# Nanobody variants against a DUF6915 domain protein

The target is a DUF6915 domain-containing protein from Solidesulfovibrio.

Target sequence: MASFEQHCQETQNILGKRYEAVHKWLDEFFLVPPYGTRHRRLRHHEAGIREVERLFGLEAAKAARIHILMDLRMEGWRDGDPFPCDEAHFVDLGLW

Starting nanobody (both chains numbered sequentially): QVQLVESGGGSVQAGGSLRLSCAASGNTSSINMMGWFRQAPGKEREGVAALFTADRYAYYADSVKGRFTVSLDNAKNTVYLQMNSLKPEDTALYYCAADVAGSRFRRGSSFGFSYWGQGTQVTVSA

Structure prediction before any mutation:
Amino acid sequence: MASFEQHCQETQNILGKRYEAVHKWLDEFFLVPPYGTRHRRLRHHEAGIREVERLFGLEAAKAARIHILMDLRMEGWRDGDPFPCDEAHFVDLGLW
Amino acid sequence: QVQLVESGGGSVQAGGSLRLSCAASGNTSSINMMGWFRQAPGKEREGVAALFTADRYAYYADSVKGRFTVSLDNAKNTVYLQMNSLKPEDTALYYCAADVAGSRFRRGSSFGFSYWGQGTQVTVSA
Repeated sequence: MASFEQHCQETQNILGKRYEAVHKWLDEFFLVPPYGTRHRRLRHHEAGIREVERLFGLEAAKAARIHILMDLRMEGWRDGDPFPCDEAHFVDLGLW
Repeated sequence: QVQLVESGGGSVQAGGSLRLSCAASGNTSSINMMGWFRQAPGKEREGVAALFTADRYAYYADSVKGRFTVSLDNAKNTVYLQMNSLKPEDTALYYCAADVAGSRFRRGSSFGFSYWGQGTQVTVSA
């Protein structure tokens, strides 16, 4: 996974804003038992992006997708791989 | 391969301080993040702090914010945990852990961290 500051810098570069609240919401459960880095199964998927849109708006949902893709690529995800749609799909893909 | 060796554990009275060290060796350039976990008897292992090696950004568990500080000495490949204002509730076996980027889609390691030290005991007396 990338750090909070790395995510903020990436969305600043791509979207012109840091979106700090979005990045904090996506990573809220990092280090919380029993998750560690496996917290991503909770929010790093299409269902999580829809929740970001509901909570923070349409542009924020773009920031959430950028955040999730950065983390997935660090774990070996590549263009052509399926994007996780929800927690169950995330787990089934072996991303957790 | 990465190897992690903790040191600095011991016994201290409440209000005291300890500094834990974790020396990393082997393929240390691949490390993305280093962290500290702890496990008290009868409790689940929990994250205490983590530090990203590229930008030194640090995360802390709410229970230790303002009392514990994680830091990195790149020249020594060593992460530290400065523990101040220690409480009896901080008594636990403390583990150093390292995460390596570029893992596969599936991970079999605890909490998603790739490498773990053997742990060092911290005991805080009332």

All structures and binding effects here are computed, and none has been checked by experiment.

## M33I, R106K, G108D and F111L

With these swaps, the modelled interface improves, and the candidate becomes the incumbent. In CDR1, Ile33 rests against target Met1 and Phe30, as methionine did. In CDR3, Lys106 forms a salt bridge with target Glu75 that arginine lacked, despite lying near the target's like-charged Arg40. Asp108 only grazes target Arg38. Leu111 keeps phenylalanine's contacts with target Pro34 and Tyr35 and its backbone pairing with Thr37, but misses Gly36. Binder Phe52 and Phe113 now also reach target Phe30, so the benefit may be spread across several sites.

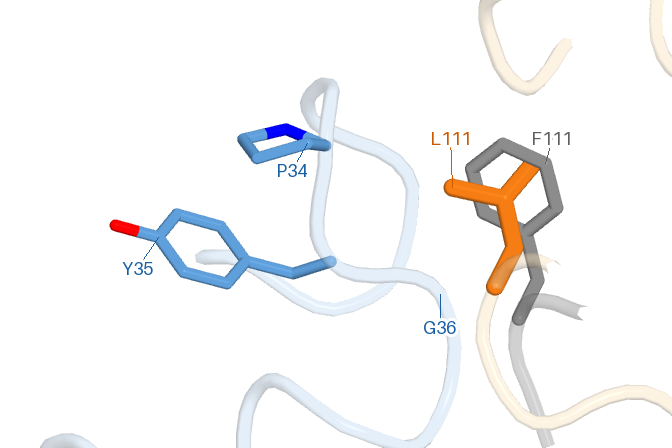
F111L beside target Pro34, Tyr35 and Gly36, with the old side chain gray, the new one orange and target residues blue. Here and below, any dashes link polar atoms that lie close in one sampled model; the text goes by what most predictions agree on, which may be fewer bonds.

## G102I, R104K, R107W and L111H

This candidate is a far poorer predicted binder. All four CDR3 positions make backbone hydrogen bonds in the incumbent: Gly102 to target Met74, Arg104 to Glu75, Arg107 to Arg38 and Leu111 to Thr37. Arg104 also forms a salt bridge with target Asp81. The variant cannot be placed reliably, so the responsible swap is unknown.

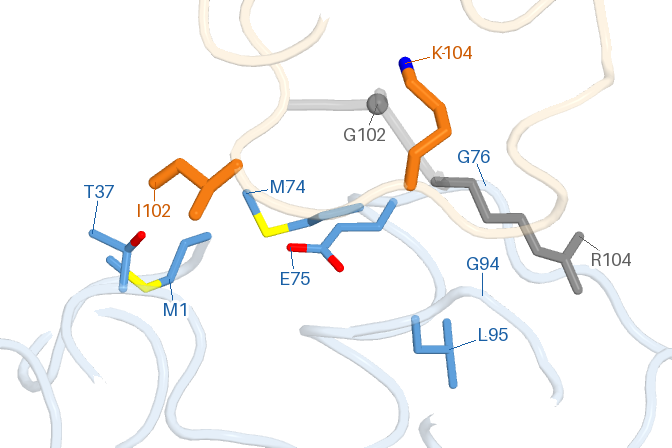
R104K and G102I near target Met74, Glu75 and Gly76.

## D55I, S103N, K106Y and R107Y

Predicted affinity falls sharply, and no dependable binding arrangement emerges. Isoleucine cannot reproduce the hydrogen bond from CDR2 Asp55 to target Ser3, and tyrosine lacks the charge for Lys106's salt bridge to target Glu75. Either loss could matter, as could disturbing the CDR3 backbone bonds from Ser103 and Arg107.

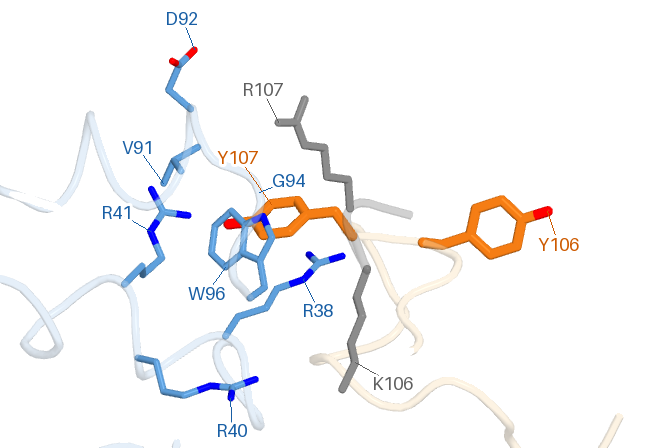
R107Y and K106Y laid onto the incumbent's pose, near target Arg38, Arg40 and Trp96.

## I33V and Y57F

The pair is predicted to be damaging. Valine is one carbon shorter than isoleucine, and it has no lasting hold on target Met1 or Phe30. In CDR2, Phe57 keeps tyrosine's contacts with target Ser3 and Phe4 and adds Glu5. Lost hydrophobic packing at binder position 33 is the more obvious explanation, though the missing hydroxyl at 57 may contribute.

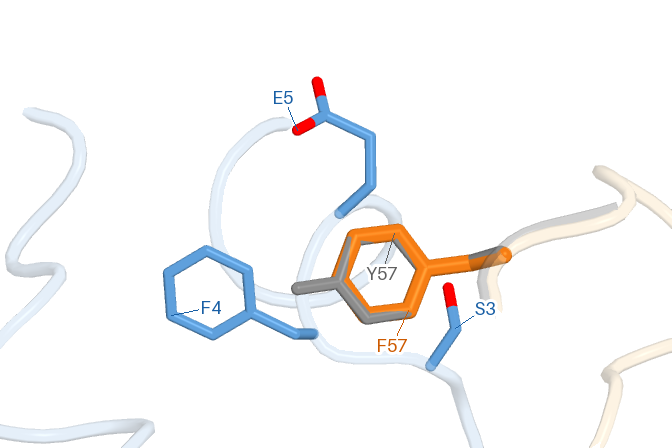
Y57F beside target Ser3, Phe4 and Glu5.

## D55T, K106N, R107I and L111V

These swaps give a much poorer predicted binder whose position on the target is uncertain. Asparagine cannot form Lys106's salt bridge to target Glu75, and threonine may not preserve Asp55's bond to target Ser3. Branched side chains at 107 and 111 might also disturb the CDR3 backbone that binds target Arg38 and Thr37.

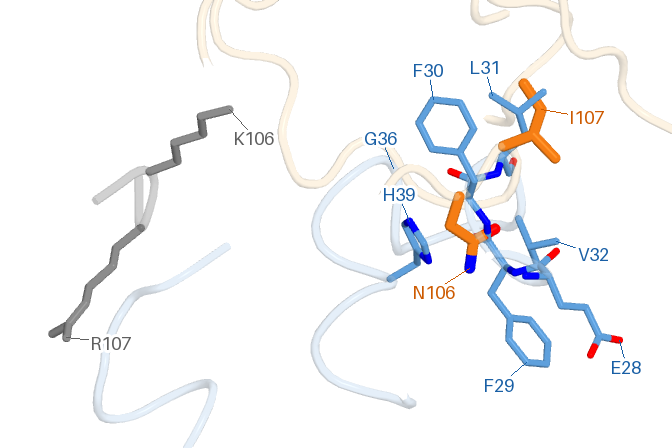
R107I and K106N laid onto the incumbent's pose, with target Phe30, Leu31, Gly36 and His39 among the residues drawn.

## F105P, K106R and S109G

This CDR3 combination is predicted to be tolerated, with no clear gain, so the incumbent stays. Pro105 gives up phenylalanine's contact with target Gly94, Arg106 loses the salt bridge to target Glu75, and Gly109 loses the backbone bond to target Arg38. Binder Phe37 and Ala50 meanwhile reach target Leu31, which may compensate. The Lys106 salt bridge thus appears dispensable here.

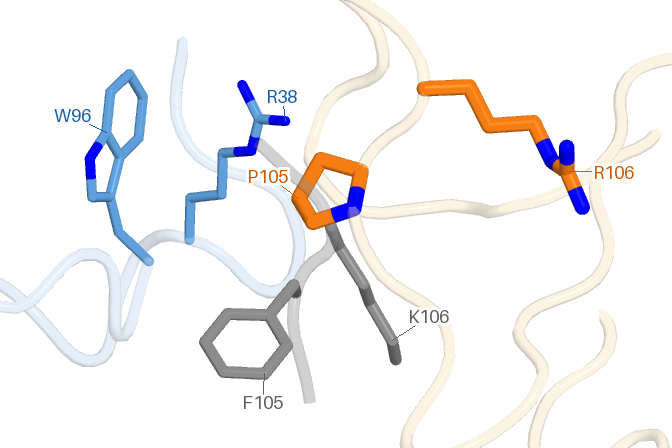
K106R and F105P near target Arg38 and Trp96, with the incumbent laid onto the new pose.

## Y57F, Y59R, G102F and R107V

The modelled interface deteriorates. In CDR2, Phe57 again adds target Glu5, while Arg59 stays against target Phe30 but trades tyrosine's hydrogen bond to the Phe4 backbone for bonds to the Asp27 and Glu28 backbone. Phe102 and Val107 lose their backbone bonds to target Met74 and Arg38 and make only glancing contact. This loosening of CDR3 may outweigh the CDR2 additions.

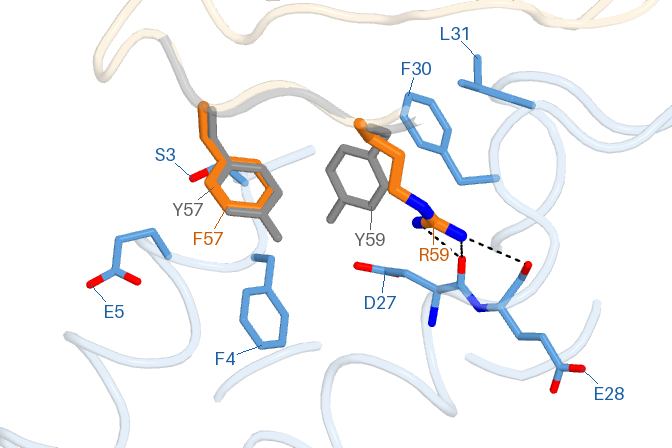
Y59R and Y57F near target Phe4, Glu5, Asp27, Glu28 and Phe30.

## N32L, Y57F, G102D and G112D

Together, these are predicted to be severely damaging. Leucine cannot make the hydrogen bond from CDR1 Asn32 to the target Met1 backbone. Asp102 loses the bond to target Met74 and brings negative charge near Glu75. Phe57 behaves as before. Asp112 keeps glycine's bond to target Thr37 and touches Gly36, but neighbouring Leu111 loses its hold on target Pro34, Tyr35 and Thr37, suggesting a displaced loop.

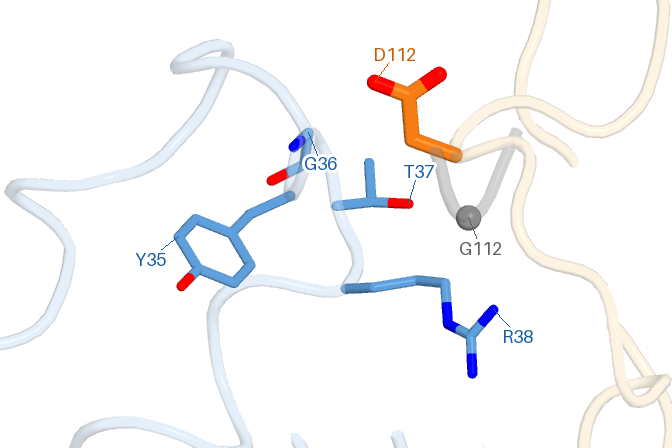
G112D beside target Tyr35, Gly36, Thr37 and Arg38.

## Y57L and G112S

Predicted affinity falls steeply. Leu57 still touches target Ser3 and Phe4, and Ser112 still bonds to target Thr37. Elsewhere, Leu111 leaves target Pro34 and Tyr35, and framework Gly47 loses its backbone pairing with target Leu31, although binder Asp99 gains a salt bridge to target Arg38. Even a small side chain at 112 may shift CDR3, but losing the aromatic ring at 57 could also be responsible.

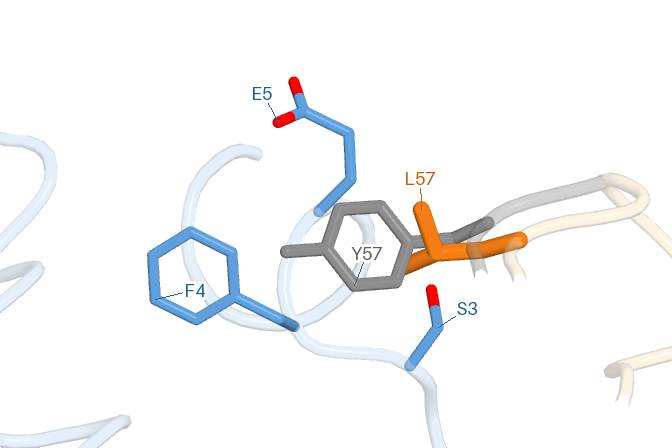
Y57L beside target Ser3, Phe4 and Glu5.

## I33M, K106R and L111F

Restoring these starting residues gives a poorer predicted binder. Met33 keeps isoleucine's contacts, Arg106 loses the salt bridge to target Glu75, and Phe111 regains target Gly36. Binder Phe52 and Phe113 withdraw from target Phe30, and Gly112 loses its bond to target Thr37. Since Asp108 remains, it cannot alone account for the first candidate's gain.

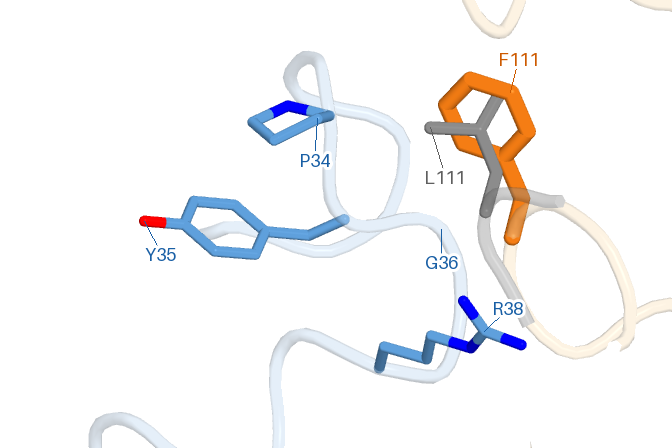
L111F near target Pro34, Tyr35, Gly36 and Arg38.

## I33V, D99L and G102A

The modelled interface deteriorates badly. Leu99 removes a CDR3 negative charge near target Glu75 and reaches Met1, which looks helpful in isolation. However, Val33 again loses target Phe30 and only brushes Met1, while Ala102 loses the backbone bond to target Met74. Binder Phe113 also leaves target Phe30, so thinner hydrophobic packing is a plausible contributor.

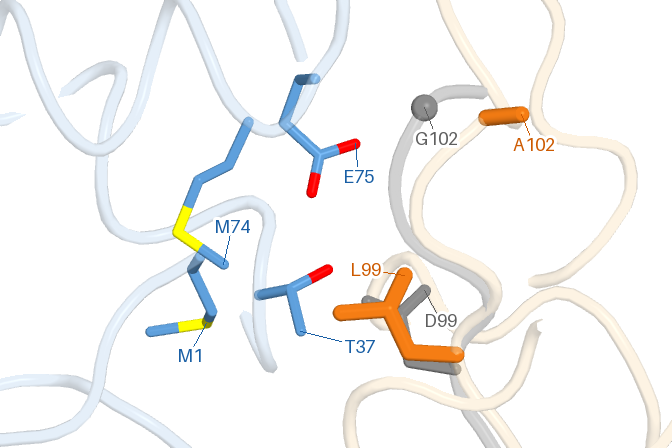
G102A and D99L near target Met1, Thr37, Met74 and Glu75.

## I33F, F52Y, G102P and F113Y

Predicted affinity drops greatly, and the complex cannot be modelled with confidence. In the incumbent, Ile33, Phe52 and Phe113 all meet target Phe30, where extra bulk and hydroxyl groups might fit poorly. Proline at 102 also removes a backbone NH and restricts CDR3 beside target Met74. These explanations remain tentative.

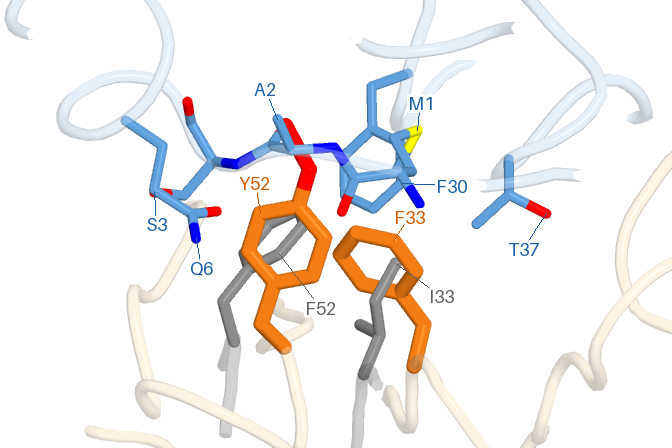
F52Y and I33F near target Met1, Ala2, Ser3 and Phe30.

## A50I, F52M and G112M

This set is predicted to be highly damaging. In CDR2, Ile50 touches target Leu31 instead of Phe30, and Met52 keeps phenylalanine's contacts except target Ala2. Met112 retains the bond to target Thr37 and adds Gly36. Binder Asn32 loses target Met1, while framework Glu46 and Gly47 lose target Pro33 and Leu31. Enlarging two small residues may shift the whole binder.

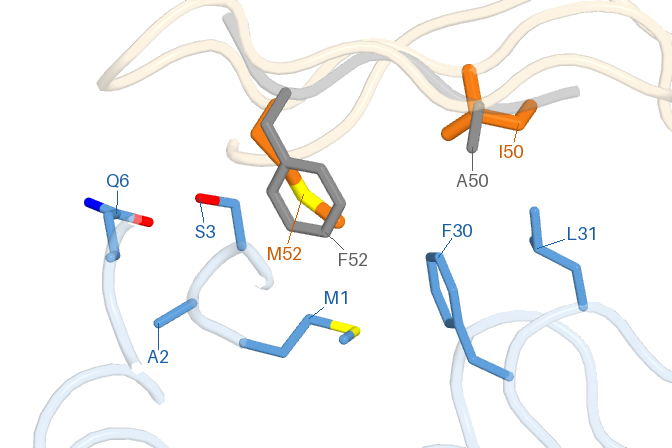
F52M and A50I near target Met1, Ala2, Ser3, Phe30 and Leu31.

## A101P and R107S

These CDR3 swaps are predicted to be advantageous, and both pass into the new incumbent. Pro101 sits against target Met74, which alanine only skimmed, and its ring may stiffen the loop. Ser107 gives up arginine's contact with target Trp96 and its backbone bond to Arg38, but removes positive charge near that target arginine. Gly102 loses its backbone pairing with target Met74, so that bond is apparently not essential. Neither swap is tested alone.

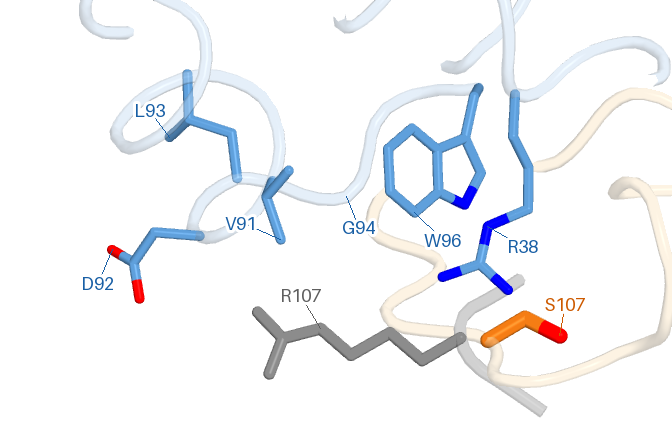
R107S near target Arg38, Gly94 and Trp96.

## A50M and G102Y

The candidate is a poorer predicted binder. Met50 keeps target Phe30 and adds Leu31. Tyr102 retains the backbone bond that glycine now makes to target Glu75, and lies against Glu75 and Gly76. The added contacts do not explain the decline. Crowding, lost glycine flexibility or the renewed closeness of binder Lys106 to target Arg40 might play a part.

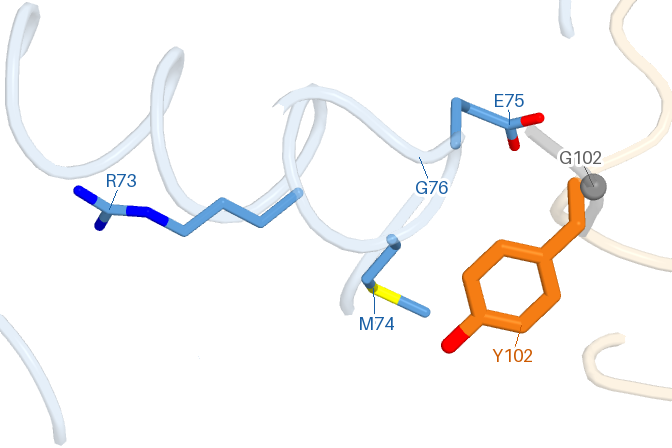
G102Y beside target Arg73, Met74, Glu75 and Gly76.

## S109D, S110P and S114D

Predicted affinity rises, and all three CDR3 swaps are kept. None of the serines has a persistent target contact in the incumbent. Asp109 makes a backbone bond to target Arg38, whose positive charge may also suit it. Pro110 takes over from Leu111 against target Pro34 and Tyr35 and pairs with the Gly36 backbone; proline stacks well against such rings. Asp114 makes no lasting contact, so its role is unclear.

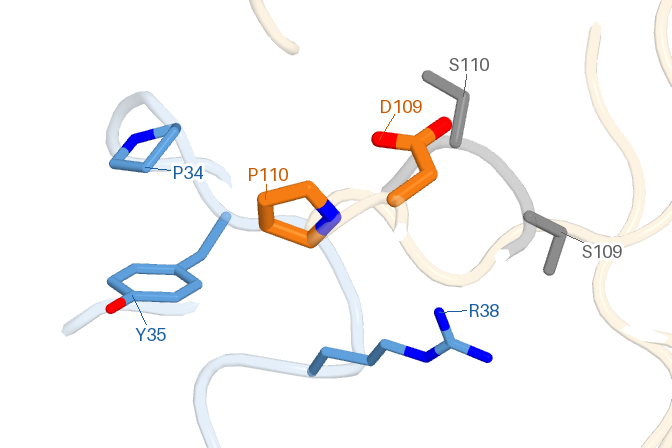
S110P and S109D near target Pro34, Tyr35 and Arg38, with the previous incumbent laid onto the new pose.

## The resulting design

The best design carries M33I, A101P, R106K, R107S, G108D, S109D, S110P, F111L and S114D. It is a far better predicted binder than the start, with a confidently modelled interface.

Sequence: QVQLVESGGGSVQAGGSLRLSCAASGNTSSINIMGWFRQAPGKEREGVAALFTADRYAYYADSVKGRFTVSLDNAKNTVYLQMNSLKPEDTALYYCAADVPGSRFKSDDPLGFDYWGQGTQVTVSA

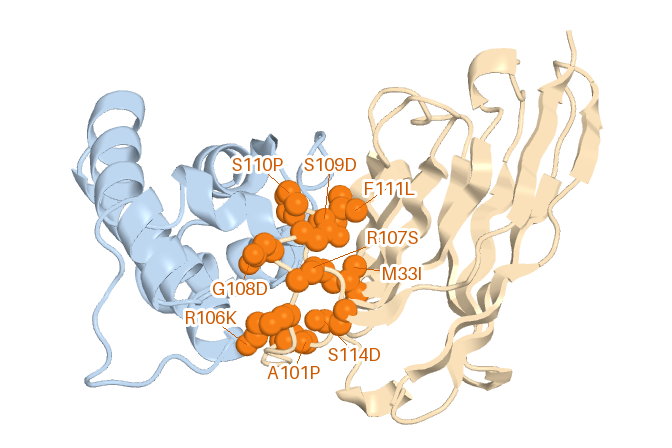
The whole final complex, with the target pale blue, the binder pale orange and side chains that differ from the start as orange spheres.

## What the predictions favor

Around target Met1 to Gln6 and Phe30, the predictions favor hydrophobic packing from binder Ile33, Phe52 and Tyr57, with a small Ala50. Binder Asn32, Asp55 and Tyr59 supply side-chain hydrogen bonds, and framework Phe37 meets target Leu31.

Along target Pro34 to Arg38, backbone shape seems to matter most. Binder Pro110 covers the target's rings, while the backbones of Ser107 and Asp109 through Gly112 make hydrogen bonds and Phe113 rests on target Thr37. At target Met74 and Glu75, the favored binder pair is Pro101 and Gly102.

The predictions argue against replacing binder Gly102 or Gly112, enlarging Ala50, shortening Ile33 to valine, or altering Phe52, Asp55 or Tyr57. Every candidate with such a swap fares worse, although each also carries other swaps, so these cautions are inferences from combinations.